# Editing a minibinder against a ubiquinone biosynthesis O-methyltransferase

The target is a ubiquinone biosynthesis O-methyltransferase from the PVC group.

Target sequence: MSQNVPQREHFQQAYDGRAPWDIGKPQPVFVEAAEQVTGRLLDVGCGTGENSLFFAARGHPTTGIDFLEHPIAEANRKARERGLPATFMVMDALRLDELGEDFDSAIDCGLFHVFSDPDRARYVDALESVVKPGGRLFLMCFSDLEPPGDGPRRITRDEIHAAFATDWHVESIRQVRFETRRDPQQSPFSEGGPFAWFSVICRTGSSPGGTIADVKG

Starting binder sequence: MSEEKEKQRERILEEMEEIAEELAEVEEILADMKRNGDDGEEQEEYSREARKLTIELDRLWFALYYL

Here is the predicted structure of the unmutated complex.
């Protein structure tokens, strides 16, 4: 007999407060990249919104989406308290086309590595539907430099290139780390947080109708 | 590790086990649907649930990692 239980999110049941990955500030790598971010910004997998709020404070019209309700409620509370005009909503990233608008820039901090291979392809298609030609995705994902084992799916540089091989151009992939609130000296893991890849990925200017960019030497 | 952090760690591990069980159940349903060629709205709803559970599991793993 199935249980008909309305579920509070497991994350909410596990925590009496702010999650360790919510460092009360944007991840440093997005601050470093801020001059490259232009126009309207989409934050896919925004969590409690610190990256979004940073860009909203810089004057970018900002939309954040997350699948989890509790992080979105917190993000909206922070936006109100700080007086920032960021919009946060609960949404499945595979349905980004339902937003009904497009963006000059997108950021992904910790979402890309969640997806199975088929869902990853659907996600990249969804990003293509909302990031303007010439727009950029700034992607931070869990790295294969972390040892194999439990936890998020480790992503290789080759996987990033393969995922964005069509209608995108990977401008750079750089080794970084996820920063956390936790005191590094008390962590059982490597100092400075888990290894990550930070990628800058441009949507190519291909037009509808299958224009193919030729390789020019 | 402080006593409070140990209790938090235990709560996180308990929730991760519950998620893993729920995810296994959803994935079995999806596997049955695939074998039967079911690819409609109900299949998409289970696929969405699997994605949500996976996101929750990943985020709890990060929380555990940094606790």
């Amino acid at each position: 007999m199935s249980q008909n239980v309305p579920q509070r999110e497991h994350f909410q049941q596990a925590y009496d407060g702010r999650a360790p990955w919510d460092i009360g500030k944007p991840q440093p790598v997005f601050v470093e990249a801020a001059e490259q971010v232009t126009g309207r910004l989409l934050d896919v997998g925004c969590g409690t919104g610190e990256n979004s709020l940073f860009f909203a404070a810089r004057g970018h019209p900002t939309t954040g989406i997350d699948f989890l309700e509790h992080p979105i409620a917190e993000a909206n509370r922070k936006a109100r308290e700080r007086g920032l005009p960021a919009t946060f909503m609960v949404m499945d990233a595979l349905r980004l086309d339902e937003l009904g608008e497009d963006f000059d820039s997108a950021i992904d901090c910790g979402l890309f590595h969640v997806f199975s291979d088929p869902d990853r392809a659907r996600y990249v298609d969804a990003l293509e539907s909302v990031v303007k030609p010439g727009g950029r995705l700034f992607l931070m994902c869990f790295s294969d430099l972390e040892p194999p084992g439990d936890g998020p799916r480790r992503i290789t540089r080759d996987e990033i290139h393969a995922a964005f091989a069509t209608d995108w151009h990977v401008e750079s992939i750089r080794q970084v780390r996820f920063e956390t609130r936790r005191d590094p000296q008390q962590s059982p893991f490597s100092e400075g947080g888990p290894f990550a890849w930070f990628s800058v990925i441009c949507r190519t200017g291909s037009s509808p109708g299958g224009t193919i960019a030729d390789v020019k030497g | 590790m402080s006593e409070e952090k140990e209790k938090q760690r235990e709560r996180i591990l308990e929730e991760m086990e519950e998620i893993a069980e729920e995810l296994a159940e959803v994935e079995e349903i999806l596997a049955d649907m695939k074998r039967n060629g079911d690819d409609g709205e109900e299949q998409e709803e289970y696929s969405r649930e699997a994605r949500k559970l996976t996101i929750e599991l990943d985020r709890l793993w990060f929380a555990l990692y940094y606790l």

All structures and binding changes here are computational predictions, not measurements.

## The middle of the second helix

The first mutant combines E44L and R51K, and the calculation strongly disfavors it. In the starting binder, Glu44 forms a salt bridge with the target's Arg122. Binder Arg51 pairs with the target's Asp92 and Asp119 while lying against its Phe67, Leu94 and Phe115. The mutant has no reliable docked structure, and this comparison cannot separate the edits.

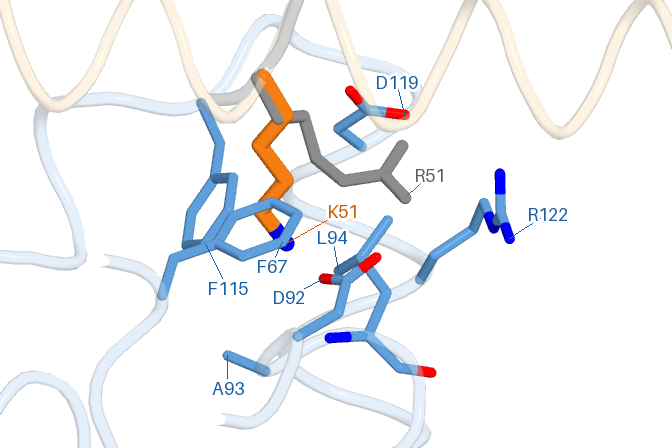
R51K overlaid on the earlier pose near target Asp92, Phe115 and Asp119, with the old side chain gray, the new one orange and the target blue. Only one of the repeated predictions is pictured each time, with dashes for its possible hydrogen bonds; the description keeps to bonds found in a majority of the models.

For R51K alone, the predicted effect is large and negative. Again the model cannot place the binder with confidence. Lysine keeps the positive charge, so charge alone appears insufficient. Arginine's broad, flat guanidinium group is probably better at bridging the target's aspartates while resting against aromatic rings. The starting sequence remains the working design.

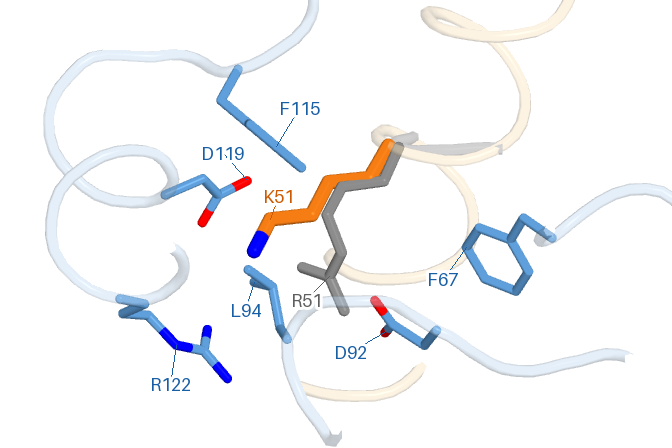
R51K overlaid on the earlier pose, among target Phe67, Asp92, Phe115 and Asp119.

D58E is disfavored by the calculation. Like aspartate, the binder's Glu58 touches the target's Val114 and Pro152, and it adds a hydrogen bond to target His113. Meanwhile, binder Phe62 loses contact with target Pro194. The longer side chain may gain its bond at the expense of neighboring packing.

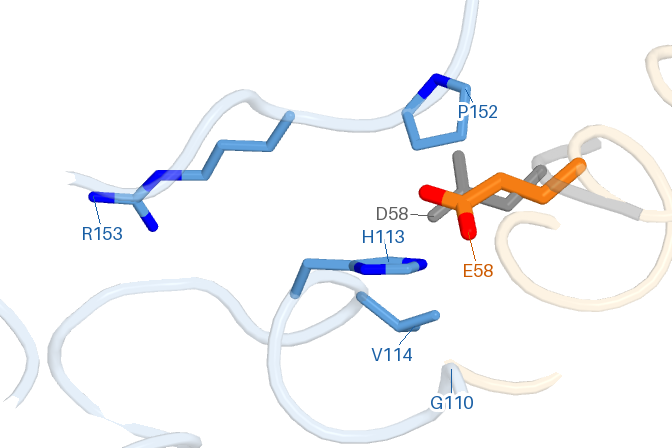
D58E beside target His113, Val114 and Pro152.

## The C-terminal end

Y66G has a strongly negative predicted effect. The binder's Tyr66 rests on the target's Thr180, Arg182 and Pro194, and its backbone hydrogen-bonds to Arg182. With glycine, no dependable binding arrangement emerges. Glycine removes the side chain and tends to loosen helices, and either could unsettle this end of the binder.

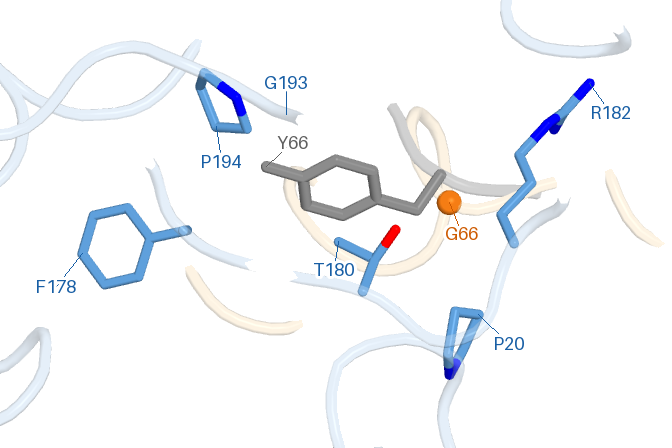
Y66G overlaid on the earlier pose, near target Thr180, Arg182 and Pro194.

The calculation disfavors L67D. The binder's terminal Leu67 makes a backbone hydrogen bond to target Arg182, and the mutant's placement is uncertain. Aspartate could in principle make the same bond, so the contacts do not explain the result.

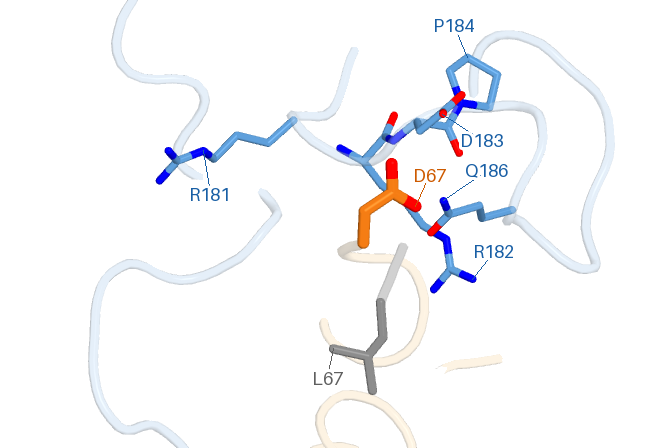
L67D overlaid on the earlier pose, near target Arg181, Arg182 and Asp183.

With Y65L, the predicted effect is positive. Binder Tyr65 touches the target's Phe189 and Pro194, whereas leucine keeps only Pro194. Binder Ile55 also loses contact with target Val114. These losses offer no clear reason for the gain, although leucine is a good helix former. This mutant becomes the working design.

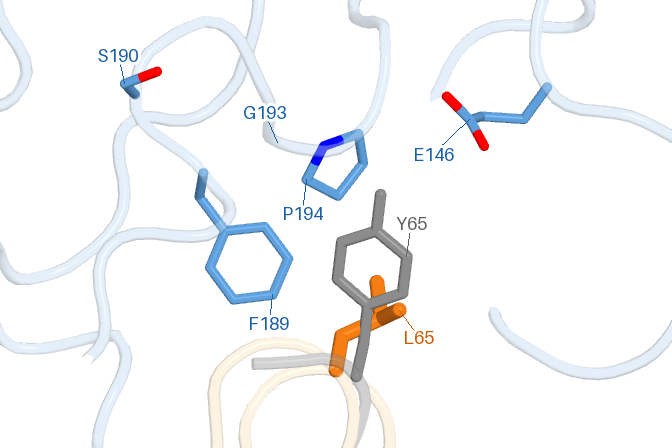
Y65L beside target Phe189 and Pro194.

## The binding face of the second helix

Together, E56L and F62P are disfavored. Binder Glu56 touches the target's Glu9, His10 and Leu68 and hydrogen-bonds to the backbone of His10; leucine retains only Leu68. Binder Phe62 sits among the target's His113, Phe142, Pro152, Phe178 and Pro194, while proline meets target Pro20 and Trp21 instead, and the whole binder shifts. Proline also disrupts helical hydrogen bonding, but either edit could contribute.

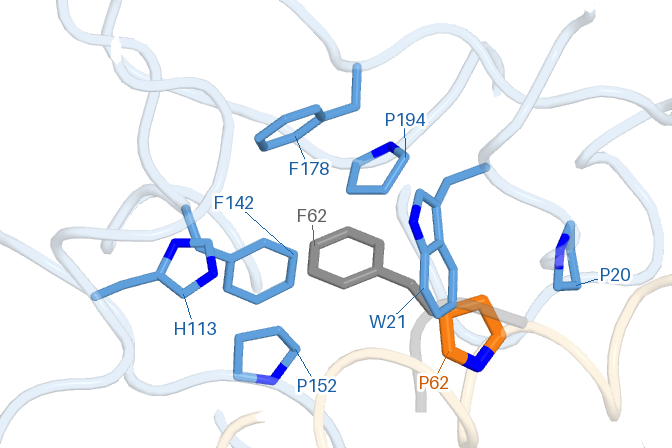
F62P with target Pro20, Trp21, Phe142, Pro152 and Phe178.

F62L, made alone, has a negative predicted effect. The binder's Leu62 touches target Trp21 and leaves the largely hydrophobic pocket that phenylalanine occupies. Hydrogen bonds from the binder to the target's His10 and His113 disappear too. Hydrophobicity is apparently not enough: the pocket seems to need the reach and flat surface of an aromatic ring.

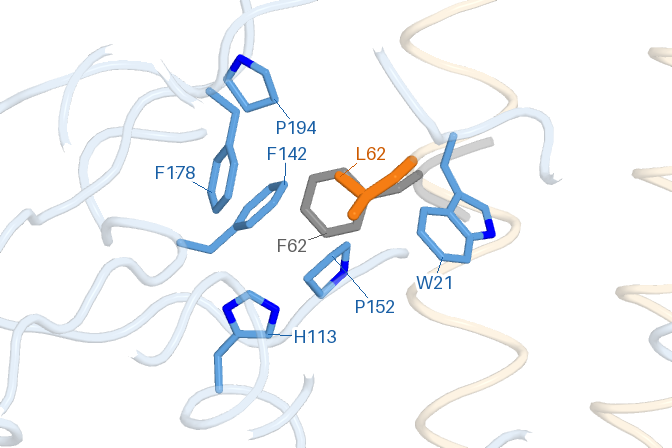
F62L with target Trp21, His113, Phe142, Pro152 and Phe178.

The calculation comes down heavily against I55A. Binder Ile55 nestles against the target's Phe67, Leu68 and Leu111, and the alanine mutant cannot be docked reliably. A methyl group is probably too small to cover this nonpolar patch, which suggests that Ile55 is an anchor.

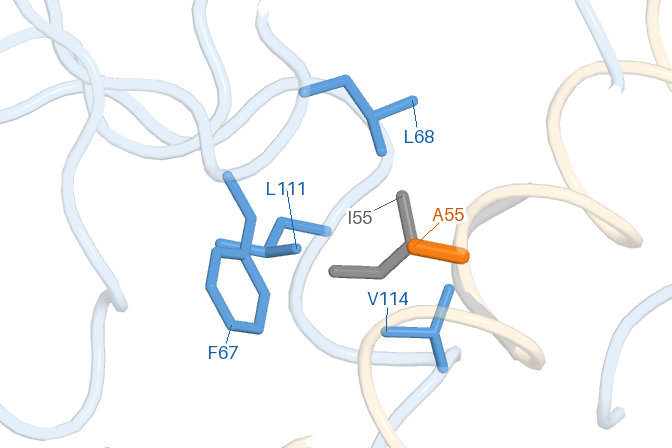
I55A overlaid on the earlier pose, facing target Phe67, Leu68 and Leu111.

For E56D, the predicted effect is large and negative. The model finds no convincing arrangement for the complex. Aspartate keeps the charge of binder Glu56 but is a methylene shorter, so it may struggle to reach the backbone of target His10 or to lie against target Leu68. It is also a poorer helix former.

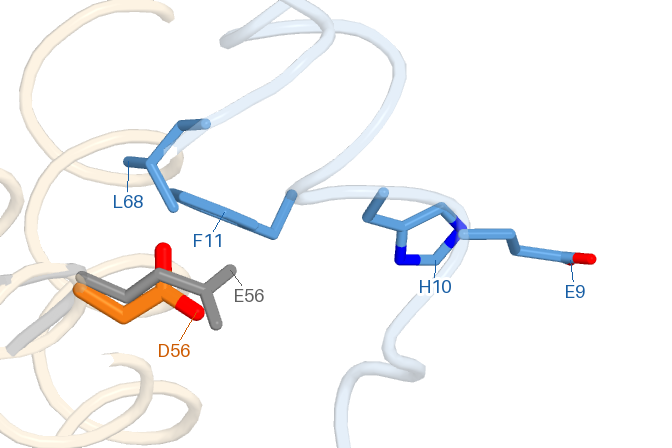
E56D beside target Glu9, His10 and Leu68.

Y66Q is favored by the calculation. In the working design, binder Tyr66 lies against the target's Pro20, Trp21 and Thr180. Glutamine keeps Thr180, adds contact with target Arg181 and hydrogen-bonds to its backbone. In the first helix, binder Glu18 replaces Glu22 as the hydrogen-bond partner of target His10. Read alongside Y66G, this suggests that position 66 needs a side chain able to reach the target's loop, though not necessarily a ring. The working design now carries Y65L and Y66Q.

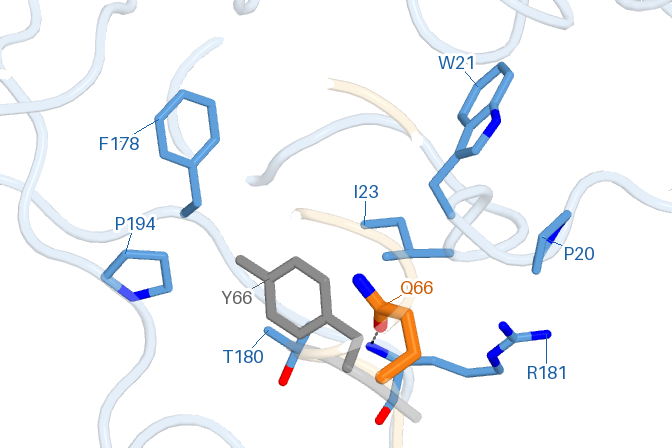
Y66Q with target Pro20, Trp21, Thr180 and Arg181.

The predicted effect of R59H is roughly neutral. Binder Arg59 forms a salt bridge with the target's Asp66 and touches its Trp21 and Leu68. Histidine hydrogen-bonds to Asp66, keeps Leu68 and trades Trp21 for target Pro71 as the binder shifts position. A polar partner for Asp66 may be sufficient here. The working design keeps arginine.

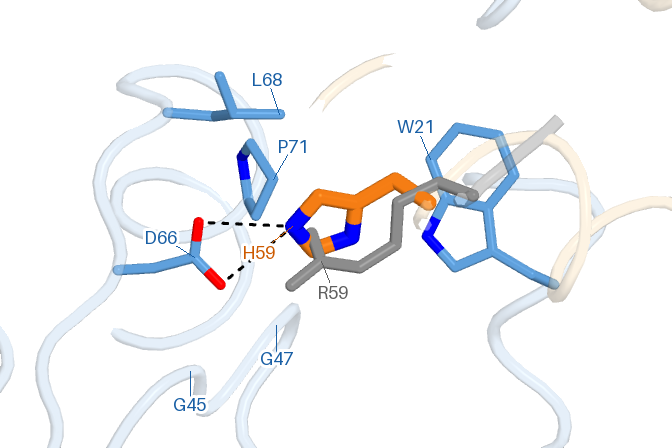
R59H among target Trp21, Asp66, Leu68 and Pro71.

## The first helix and the edges of the interface

E18A is disfavored. Binder Glu18 hydrogen-bonds to target His10, while alanine makes no consistent contact. The lost bond is a plausible cause, though an uncertain one, since binder Glu49 also loses contact with target Val5.

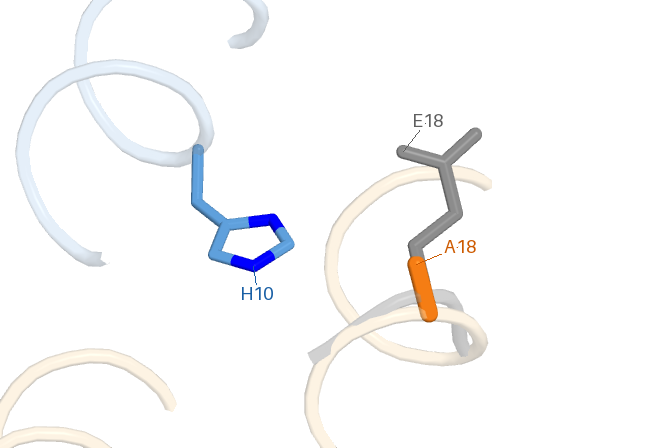
E18A near target His10.

The predicted effect of R9W is negative. Binder Arg9 has no persistent partner on the target, whereas tryptophan reaches target Arg182. Binder Trp61 and Phe62 gain contacts too, while Glu49 loses one. The contacts do not account for the result, which shows that touching more of the target need not improve a design.

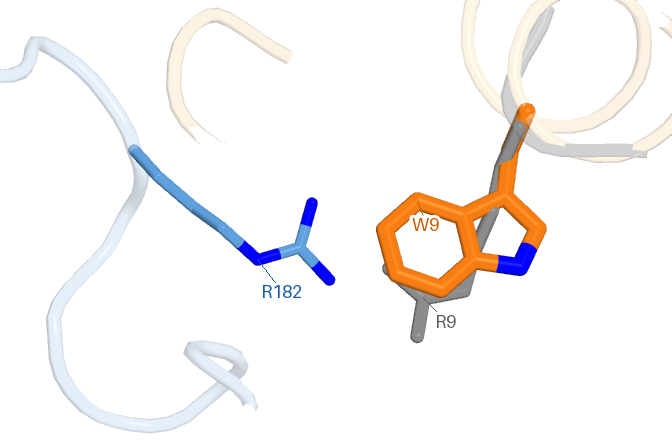
R9W near target Arg182.

The calculation favors the pair E15M and T54A. Binder Glu15 touches the target's His10 and Phe11 and hydrogen-bonds to the backbone of Phe11; methionine only grazes target Ala14. Binder Thr54 rests on target Val114, which alanine just brushes. Binder Phe62 gains contact with target His113, and the bond from binder Glu18 to target His10 disappears, so that bond is dispensable in this setting. Both new residues suit helices, which may help, but neither can be credited separately. Both edits join the working design.

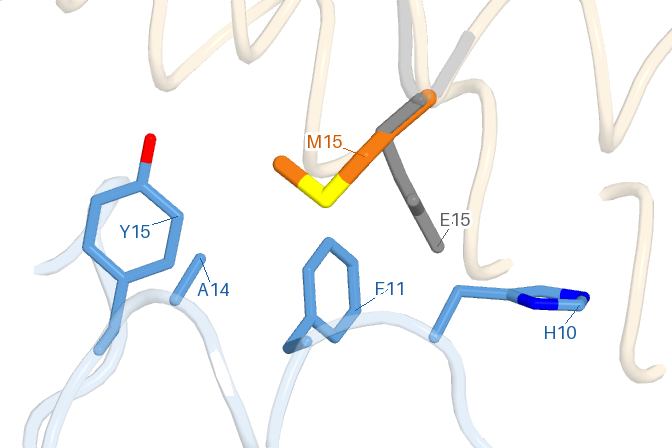
E15M near target His10, Phe11 and Ala14.

Combining Y46F and L65Q leaves the prediction essentially unchanged. Neither tyrosine nor phenylalanine at binder position 46 steadily touches the target. Binder Leu65 by now makes a backbone hydrogen bond to target Arg182 as well as touching target Pro194, and glutamine exchanges these for contact with target Thr180. Position 65 appears to tolerate a polar residue, at least in this pairing. Neither edit is kept.

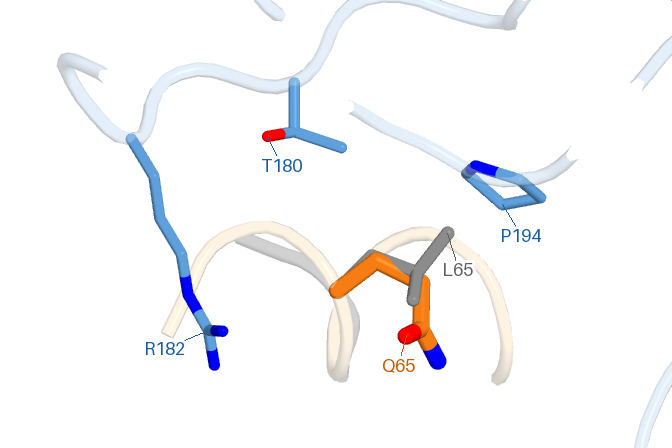
L65Q with target Thr180, Arg182 and Pro194.

E42L with L65F is neither favored nor disfavored. Binder position 42 has no regular target contact before or after. Binder Phe65 spreads across the target's Phe142, Pro152 and Pro194 but lacks the backbone bond to target Arg182, and binder Trp61 loses its hold on Phe142 and Pro194. The two aromatic side chains may simply compete for the same surface. The working design stays as it is.

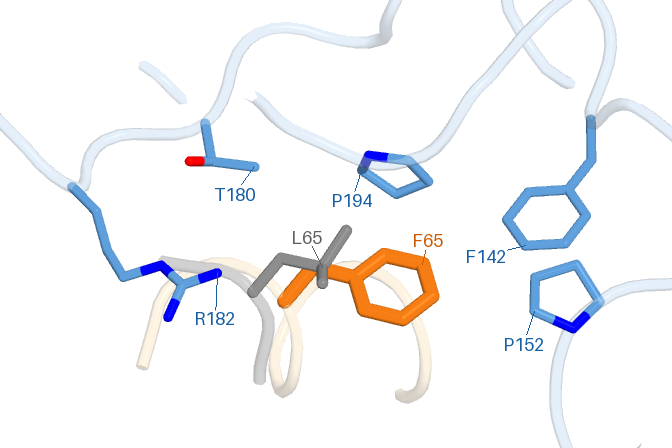
L65F with target Phe142, Pro152 and Pro194.

## The resulting interface

The best design carries E15M, T54A, Y65L and Y66Q. The calculation strongly favors it over the starting binder and models its interface with confidence.

Final binder sequence: MSEEKEKQRERILEMMEEIAEELAEVEEILADMKRNGDDGEEQEEYSREARKLAIELDRLWFALLQL

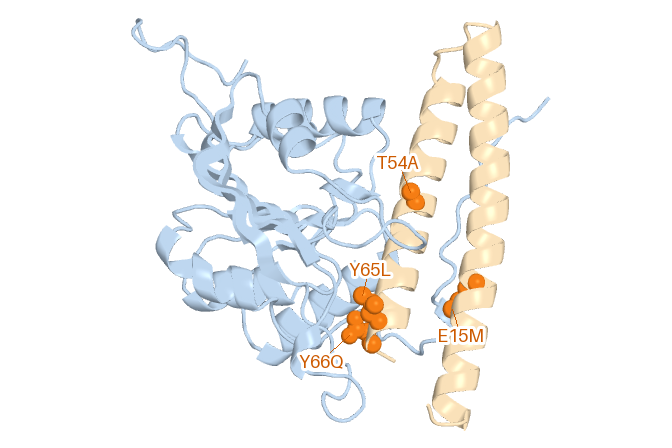
The final complex, with the target pale blue, the binder pale orange and the side chains that differ from the start as orange spheres.

The predictions favor a binder whose second helix carries the interface. At binder position 51 they prefer arginine, pairing with the target's Asp92 and Asp119. Position 55 calls for a substantial hydrophobic side chain against the target's Phe67, Leu68 and Leu111, and position 62 for an aromatic ring beside its His113, Pro152 and Phe178. Binder Trp61 covers neighboring nonpolar surface, although it is never edited.

Around these anchors, length matters. Glutamate is preferred to aspartate at binder position 56, and the reverse holds at 58. Arginine or histidine at 59 can partner target Asp66. At the helix end, the calculation favors glutamine at 66, bonded to the backbone of target Arg181. It prefers leucine to tyrosine at 65, a position that otherwise looks tolerant. Met15 and Ala54 are supported only as a pair.

The predictions argue against shrinking the anchors, placing glycine at binder position 66 or aspartate at 67, trimming Glu18 to alanine, and adding tryptophan at 9. Above all, they warn against treating side chains of the same charge as interchangeable, because this target appears to select for shape and reach as well.